# Notebook: an antibody Fv against a dinitrogenase cofactor biosynthesis protein

The target was the dinitrogenase iron-molybdenum cofactor biosynthesis protein from Lachnospiraceae, possibly one domain of it. Nothing was measured in a laboratory: the structures were modelled, and each effect was called from how a structure prediction model rated the interface.

Target sequence: MIIAVPYENKQVYQHFGKTETFKIYEASDGRIAAEEILSTNGHGHGELVGILKERRVSVVICGGIGTGAQNSLTQNGIQFFGGVIGEADKAVEDYLLNQLKYDSNVKCDHHHEEGHHEKGHAHSCTSH

Starting design, VH and VL: VH: QVQLQQSGAELVKPGASVKLSCKASGYDFTKYVIYWVKQRPGQGLEWIGEINPRNGDTNFNEKFKSKATLTVDKSSSTAYMQLSSLTSEDSAVYYCTRALYMAYWGQGTLVTVSA VL: DIQMTQSPASLSVSVGETVTITCRASENIDNDLAWYQQKQGKSPQLLVYAAAFLADGVPSRFSGSGSGTQYSLKINSLQSEDFGSYYCQHSEGLPYTFGGGTKLEIK

Structure prediction before any mutation:
């Protein structure tokens, strides 16, 4: 399977719609066979799911992700796991071991994430 | 320019061992698993096993688990396969190849086991 | 282990013809299938990955299709450089296995 992670400085980048890179993993049977960096080449936020589809991504592990991107991933048969924080490699390893900590209800902020109002303590998604 | 350069042909006697090499260049050696594939003359391809150069982890086709030993030397970006207790069934071309999807192949090493 | 059954074992055809090679998996492999071409005396070369996607530099006369347990490689308007052996291979899980191969001979 192919796993994609919005990626910056070894970390899961927290804003799916704004990521400039994905880290791509080929994996099966609990092990990683390859890892590569995929540039988004500055493409707009609405084009990211198309890029992942062209690369045959089946799973996305991410932090914040807006409702539009979630719907687009689902419509394209791409499974996603949101609300993930920390090192990208560790998140993928945890996923392969069925130990990934994720938020099944991850959303872009219902009240918009504009920085003036703290909505708990997670930096969830930005606009999508 | 990803390249996998394999060692030269081997002529060996039954019961001996041989160590084949696969030198990688043009990419980060630690980011991709190396696979090994056997092809007997005029026959198809068999997956022998794999090694992760980052940590040395291996997985084998059970058929080859007692036959093949896989190692790496990160400092020289070289993968090795040792074949033990050679018989005529081991006479073949052996390839190393790299993930993703086995897109890059070495040129193959012919091993001939002859009494 | 997942077994890959490839057919035909050999085929003799003329330049300009269309060829279809089939591969059947013993269980669902979820499009984790590749096709390789091997010319005599050379290493295999990746043609198709993920059942349907052409590797870089592969001519558009090659196409892959299928799902589940049934897959095909099609070569349209066959050219003299296309003769050789063709192999399917699954990567759904370990061990990886290859089909028995198809030898394509130009008449």
């Amino acid at each position: 399977m192919i796993i994609a992670v919005p990626y910056e400085n070894k970390q899961v980048y927290q804003h799916f719609g704004k990521t400039e890179t994905f880290k791509i993993y080929e994996a099966s049977d609990g092990r990683i066979a390859a890892e590569e960096i995929l540039s988004t080449n500055g493409h707009g936020h609405g084009e990211l799911v198309g890029i992942l589809k062209e690369r045959r991504v089946s799973v996305v592990i991410c932090g914040g992700i807006g409702t539009g991107a979630q719907n687009s991933l689902t419509q394209n048969g791409i499974q996603f796991f949101g609300g993930v924080i920390g090192e990208a490699d560790k998140a993928v390893e945890d996923y392969l071991l069925n130990q990934l900590k994720y938020d099944s209800n991850v959303k872009c902020d219902h009240h918009h994430e504009e920085g003036h109002h703290e909505k708990g303590h997670a930096h969830s998604c930005t606009s999508h | 320019q990803v390249q996998l350069q394999q060692s030269g042909a081997e002529l060996v006697k039954p019961g001996a061992s041989v160590k084949l090499s696969c030198k990688a260049s043009g990419y980060d050696f630690t980011k991709y698993v190396i696979y090994w594939v056997k092809q007997r003359p005029g026959q198809g391809l068999e997956w022998i096993g794999e090694i992760n150069p980052r940590n040395g982890d291996t997985n084998f086709n059970e058929k080859f688990k007692s036959k093949a030993t896989l190692t790496v030397d990160k400092s020289s970006s070289t993968a090795y396969m040792q074949l033990s207790s050679l018989t005529s069934e081991d006479s073949a071309v052996y390839y190393c190849t790299r993930a993703l999807y086995m897109a890059y192949w070495g040129q193959g090493t012919l091993v001939t086991v002859s009494a | 282990d997942i077994q890959m059954t490839q057919s035909p074992a050999s085929l003799s055809v003329s330049v300009g013809e269309t060829v279809t090679i089939t591969c059947r998996a013993s269980e669902n492999i979820d499009n984790d299938l590749a096709w390789y071409q091997q010319k005599q005396g050379k290493s295999p070369q990746l043609l198709v990955y993920a059942a349907a996607f052409l590797a870089d530099g592969v001519p558009s006369r090659f196409s892959g299709s299928g799902s589940g347990t049934q897959y095909s490689l099609k070569i349209n308007s066959l050219q003299s450089e296309d003769f050789g052996s063709y192999y399917c291979q699954h990567s759904e899980g370990l061990p990886y296995t290859f089909g028995g191969g198809t030898k394509l001979e130009i008449k």

Residues were numbered sequentially along each chain. In the starting model, VH lay along the target strand around Ala33 to Glu36. Lys31 and Arg54 of VH formed salt bridges with target Glu35, VH Tyr32 hydrogen-bonded to target Glu36, and VH Leu100 packed against target Glu26 and Ala34. VL covered the neighbouring edge, with Ala50 and Phe53 against target Arg56, Leu94 at target Asp29, and Tyr96 hydrogen-bonded to target Arg31.

## Step 1

The mutations were tryptophan in place of VL Phe53 (CDR-L2) and tyrosine in place of VL Leu94 (CDR-L3). All told, the double variant was predicted to bind the target much more weakly, and the starting design remained the running best. Phe53 had packed on target Arg56, while Leu94 had touched target Asp29 and Arg31 and made a backbone hydrogen bond to Asp29. The model gave no dependable placement for the variant, so the contacts could not explain the loss or divide it between the two.

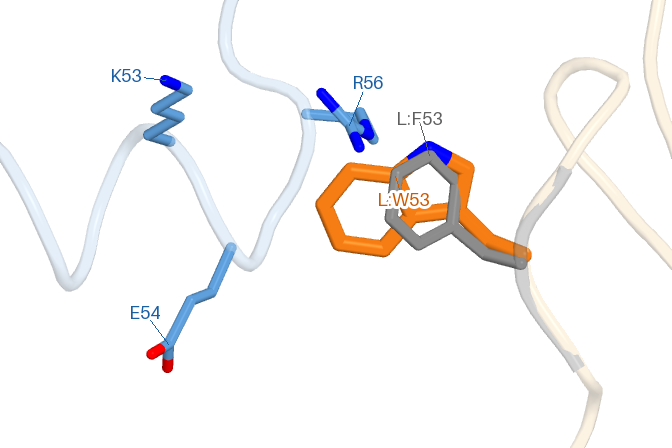
Tryptophan (orange) in place of VL Phe53 (gray), laid onto the earlier design's pose, with target Lys53, Glu54 and Arg56 in blue. These views use one predicted model apiece and draw its polar contacts as dashes; the text follows the consensus of the predictions, so the two can differ.

## Step 2

The mutation was arginine in place of VH Asn52, in CDR-H2. The arginine form was predicted to grip the target far less tightly, and it was not kept. Asn52 had made only slight contact with target Ile32. Arg52 formed a salt bridge with target Glu35, and VH Glu50 now packed on target Arg31. These contacts look favorable and do not account for the result.

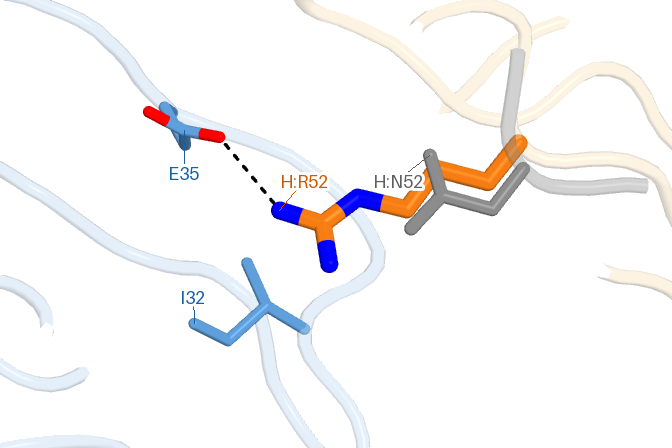
Arginine in place of VH Asn52, with target Ile32 and Glu35.

## Step 3

Arginine in place of VH Asn52 was tried again, now with phenylalanine in place of VH Leu100 (CDR-H3). With both present, the binder's hold on the target was predicted to tighten plainly, and the pair became the running best. Arg52 again paired with target Glu35. Leu100 had packed on target Glu26 and Ala34; Phe100 reached Ile2, Ile24, Tyr25, Glu26, Ala34 and Glu36, and added a backbone hydrogen bond to Glu26. The broad aromatic ring probably suited this largely nonpolar patch. VL Ala50 lost its packing on target Arg56.

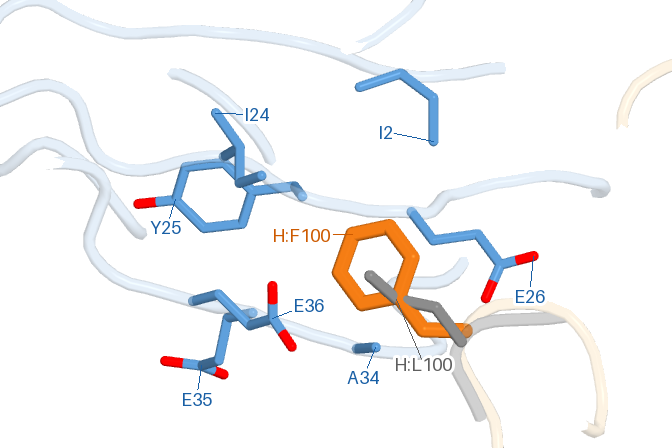
Phenylalanine in place of VH Leu100, with target Ile2, Ile24, Tyr25, Glu26, Ala34, Glu35 and Glu36.

## Step 4

The mutations were glycine in place of VH Phe100 and tyrosine in place of VL Phe53. The predicted change in binding was a large decrease, and the running best stood. Glycine has no side chain to fill the patch that Phe100 had covered, which may have contributed. Phe53 had packed on target Arg56. With no reliable pose for the pair, the separate effects stayed unknown.

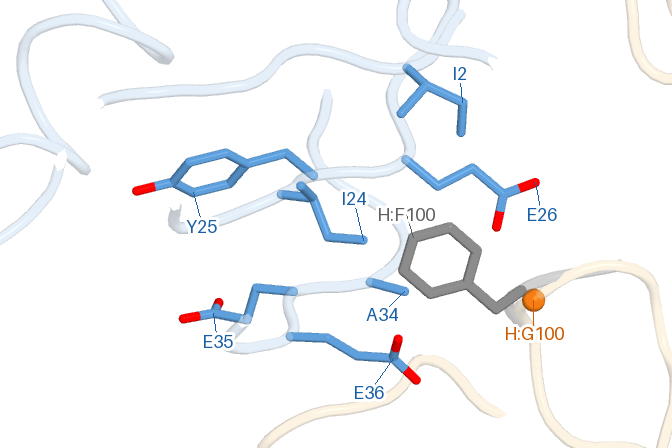
Glycine in place of VH Phe100, laid onto the earlier design's pose, with target Ile2, Ile24, Tyr25, Glu26, Ala34, Glu35 and Glu36.

## Step 5

The mutation was proline in place of VH Tyr101, in CDR-H3. The Pro101 mutant was expected to bind the target far less avidly than the running best, and it was dropped. Tyr101 had packed on target Ile2. Proline removes the aromatic ring and restricts the backbone, a plausible cause of the loss, though the model settled on no trustworthy pose that could show it.

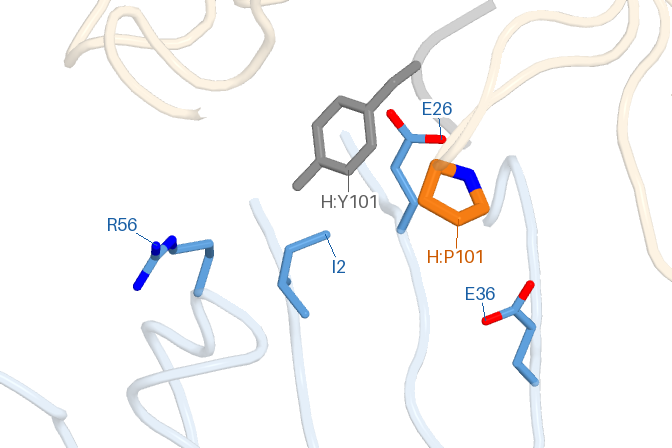
Proline in place of VH Tyr101, with target Ile2, Glu26, Glu36 and Arg56.

## Step 6

The mutations were phenylalanine in place of VH Tyr35 (CDR-H1) and valine in place of VH Phe100. Together they left the binder's predicted hold on the target much looser than the running best, which carried on unchanged. Tyr35 had made only marginal contact with target Glu26, Arg31 and Ala33, whereas Phe100 had packed broadly and held Glu26 through its backbone. Valine is smaller and lacks the ring, so it may have filled the patch poorly. No confident model was available to test that, or to separate the two mutations.

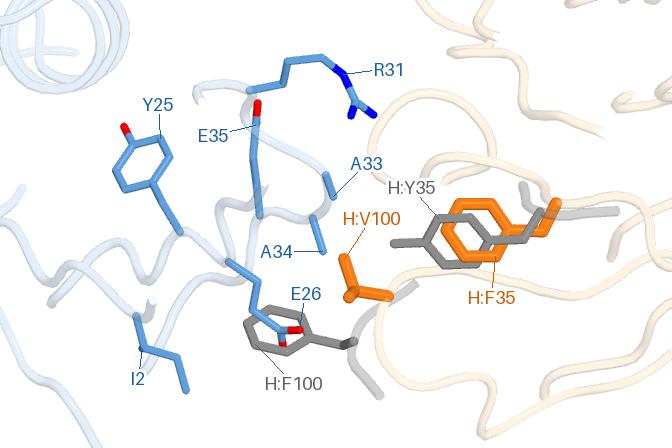
Valine in place of VH Phe100 and phenylalanine in place of VH Tyr35, with target Ile2, Tyr25, Glu26, Arg31, Ala33, Ala34 and Glu35.

## Step 7

The mutation was lysine in place of VH Arg54, in CDR-H2. All told, the Lys54 variant was predicted to bind the target more strongly, and it became the running best. Arg54 had formed a salt bridge with target Glu35; Lys54 kept that and added one with target Asp89. Pairing one positive charge with two acidic residues is a likely reason for the gain. VH Arg52 also came to pack on target Ile32.

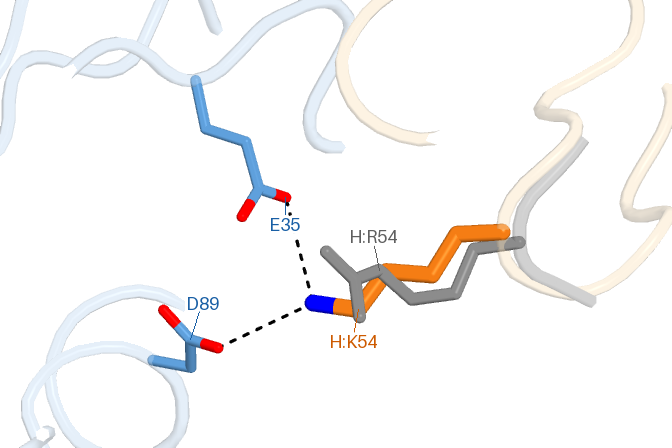
Lysine in place of VH Arg54, with target Glu35 and Asp89.

## Step 8

The mutations were arginine in place of VH Lys31 (CDR-H1) and phenylalanine in place of VL Tyr96 (CDR-L3). This form was predicted to grip the target about as tightly as before, so the running best was left alone. Arg31 of VH kept the packing and backbone hydrogen bond at target Glu35 but lost Lys31's salt bridge there, and it still sat near target Lys23, a like charge. VL Phe96, lacking a hydroxyl, lost the hydrogen bond to target Arg31. Why these losses cost so little was not evident from the contacts.

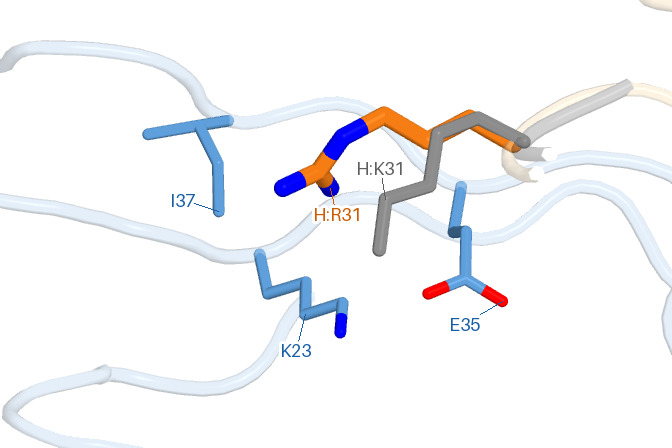
Arginine in place of VH Lys31, with target Lys23, Glu35 and Ile37.

## Step 9

The mutations were threonine in place of VH Asn59 (CDR-H2) and leucine in place of VH Tyr101. With both present, the binder's hold on the target was predicted to loosen greatly, and neither was kept. Thr59 gained a hydrogen bond to target Arg31, and Leu101 a backbone hydrogen bond to target Glu26. Meanwhile VH Arg52 lost its salt bridge with target Glu35 and its packing on Ile32, ending close to target Arg31. That exchange of an opposite charge for a like one may explain part of the drop.

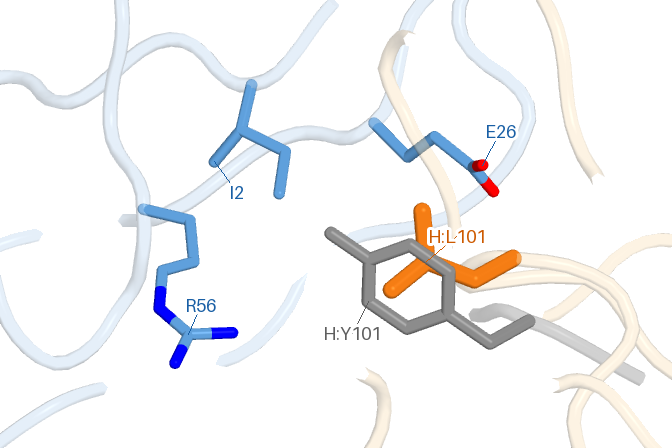
Leucine in place of VH Tyr101, with target Ile2, Glu26 and Arg56.

## Step 10

The mutation was valine in place of VL Gly93, in CDR-L3. The predicted change in binding was essentially none, and the running best stayed in place. Gly93 had only grazed target Ser28 and Asp29; Val93 packed on Asp29, while neighbouring VL Leu94 lost its own packing there. This trade may have evened out. VH Tyr101 also gained a backbone hydrogen bond to target Glu26, and VL Tyr49 packed on target Arg56.

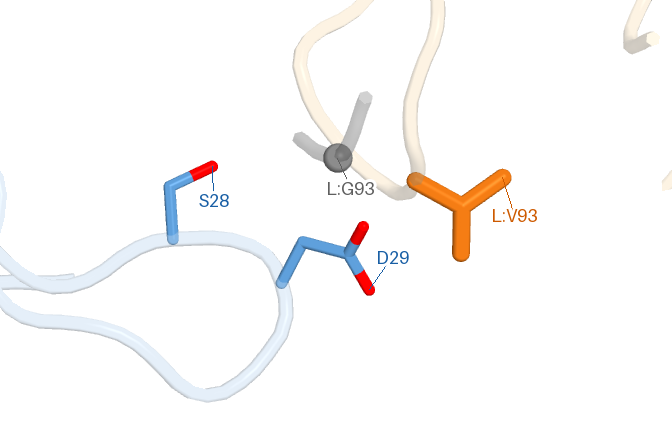
Valine in place of VL Gly93, with target Ser28 and Asp29.

## Step 11

The mutations were leucine in place of VH Tyr32 (CDR-H1) and asparagine in place of VL Ser91 (CDR-L3). The double mutant was expected to bind the target far less avidly than the running best, and it was discarded. Tyr32 had packed on target Ala34 and Glu36 and hydrogen-bonded to Glu36; leucine cannot make that side-chain hydrogen bond, a possible source of the loss. Ser91 had made only faint contact with target Ser28. The variant's pose was too uncertain to assign the effect.

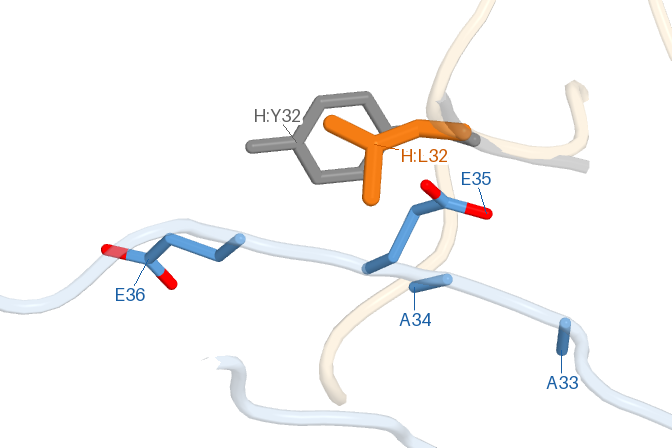
Leucine in place of VH Tyr32, with target Ala33, Ala34, Glu35 and Glu36.

## Step 12

The mutations were tyrosine in place of VH Lys31 and tryptophan in place of VH Arg52. They left the binder's predicted hold on the target plainly looser than the running best, which was retained. Tyr31 kept its packing and backbone hydrogen bond at target Glu35, and Trp52 packed across Ile32, Ala33, Ala34 and Glu35. Both mutations, however, removed a salt bridge with Glu35, and the added packing probably did not repay the lost charge pairing.

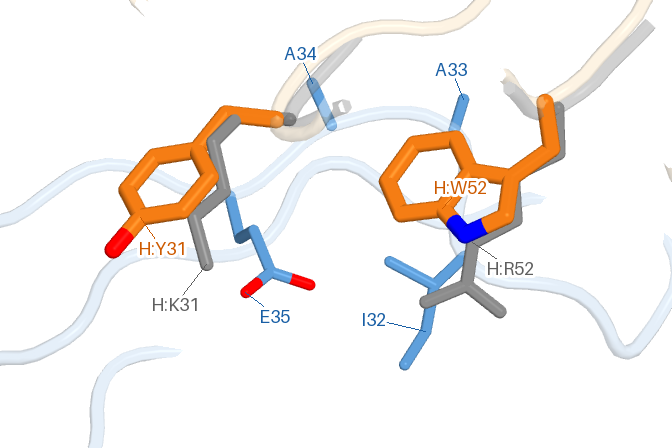
Tyrosine in place of VH Lys31 and tryptophan in place of VH Arg52, with target Ile32, Ala33, Ala34 and Glu35.

## Step 13

The mutations were proline in place of VH Phe100 and glycine in place of VL Leu94. All told, this variant was predicted to bind the target much more weakly, and the running best held. Phe100 had packed on target Ile2, Ile24, Glu26, Ala34 and Glu36, and Leu94 on Asp29 and Arg31. Both replacements give up nonpolar bulk, which may have hurt, but without a dependable pose the shares could not be told apart.

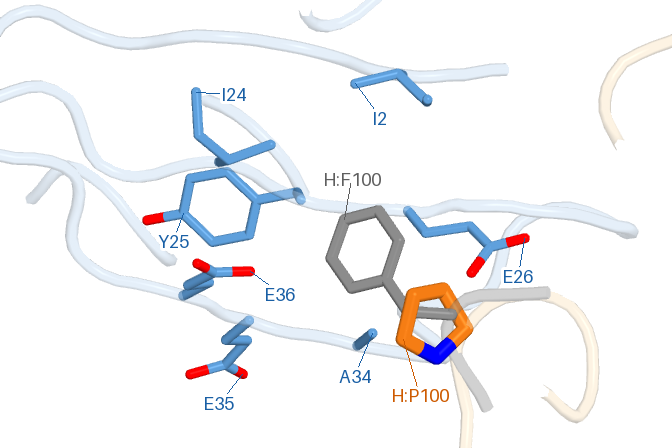
Proline in place of VH Phe100, with target Ile2, Ile24, Tyr25, Glu26, Ala34, Glu35 and Glu36.

## Step 14

The mutation was leucine in place of VH Phe100, on its own. The Leu100 form was predicted to grip the target far less tightly, so Phe100 stayed. Leucine packed only on target Glu26 and Ala34, giving up Ile2, Ile24, Glu36 and the backbone hydrogen bond to Glu26. The narrower contact of a side chain without a ring is the likely reason.

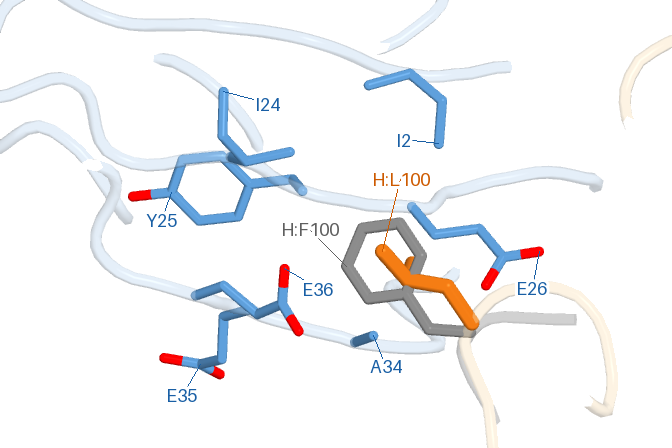
Leucine in place of VH Phe100, with target Ile2, Ile24, Tyr25, Glu26, Ala34, Glu35 and Glu36.

## Step 15

The mutations were glutamate in place of VL Asp32 (CDR-L1) and, once more, valine in place of VL Gly93. With both present, the binder's hold on the target was predicted to tighten plainly, and the pair became the running best. Asp32 had made no steady contact; the longer Glu32 hydrogen-bonded to the backbone of target Met1. Val93 packed on target Asp29, as before. Since Val93 alone had changed little, Glu32 probably mattered, either by itself or in combination.

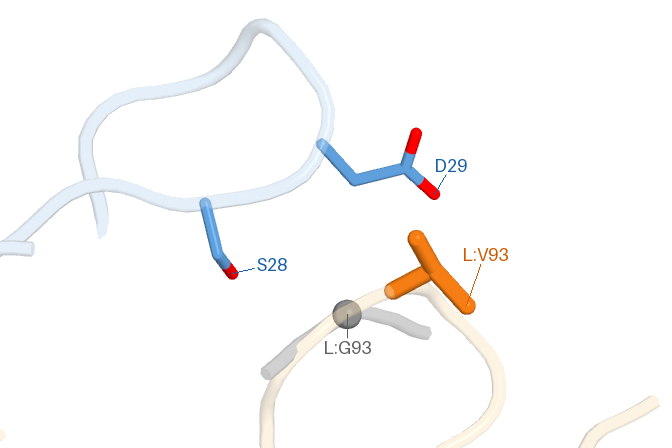
Valine in place of VL Gly93, with target Ser28 and Asp29.

## The best design and what the target wants

The step 15 design was the overall best, with a large predicted improvement over the start. It carried Arg52, Lys54 and Phe100 in VH, and Glu32 and Val93 in VL.

Final design, VH and VL: VH: QVQLQQSGAELVKPGASVKLSCKASGYDFTKYVIYWVKQRPGQGLEWIGEIRPKNGDTNFNEKFKSKATLTVDKSSSTAYMQLSSLTSEDSAVYYCTRAFYMAYWGQGTLVTVSA VL: DIQMTQSPASLSVSVGETVTITCRASENIDNELAWYQQKQGKSPQLLVYAAAFLADGVPSRFSGSGSGTQYSLKINSLQSEDFGSYYCQHSEVLPYTFGGGTKLEIK

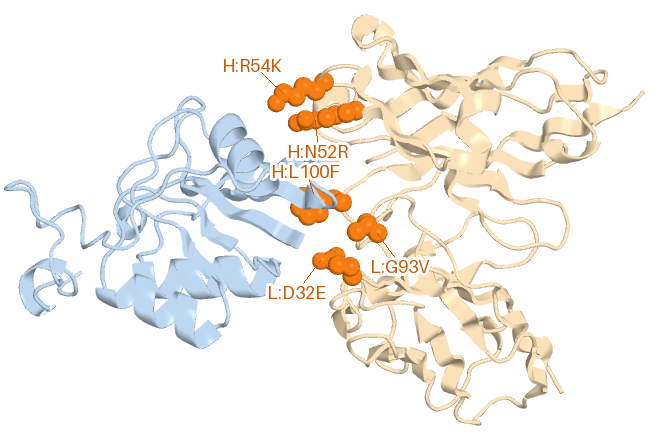
The whole final complex, with the target pale blue, the binder pale orange, and the side chains that differ from the start as orange spheres.

The predictions favor a large aromatic side chain at VH 100, set against target Ile2, Ile24 and Ala34. Leucine there was much worse by itself, and glycine, valine and proline failed in company with other mutations. Tyrosine is best kept at VH 101: proline alone was much worse, and leucine came with a large loss alongside a second mutation.

Target Glu35 and Asp89 call for positive charge from CDR-H2. Lysine at VH 54 is the clearest case; arginine at VH 52 helped only in company with Phe100, having been much worse without it. Replacing the positive residues at VH 31 and 52 together with aromatics is best avoided, although arginine at 31 appeared tolerable. Tyrosine at VH 32 suits target Ala34 and Glu36, though its replacement was never tested alone.

On VL, Phe53 and Leu94 are safest left in place, with the doubt that each was changed only alongside another residue. A glutamate at VL 32 that can reach the target's Met1 backbone looks useful with Val93, but was not tried without it.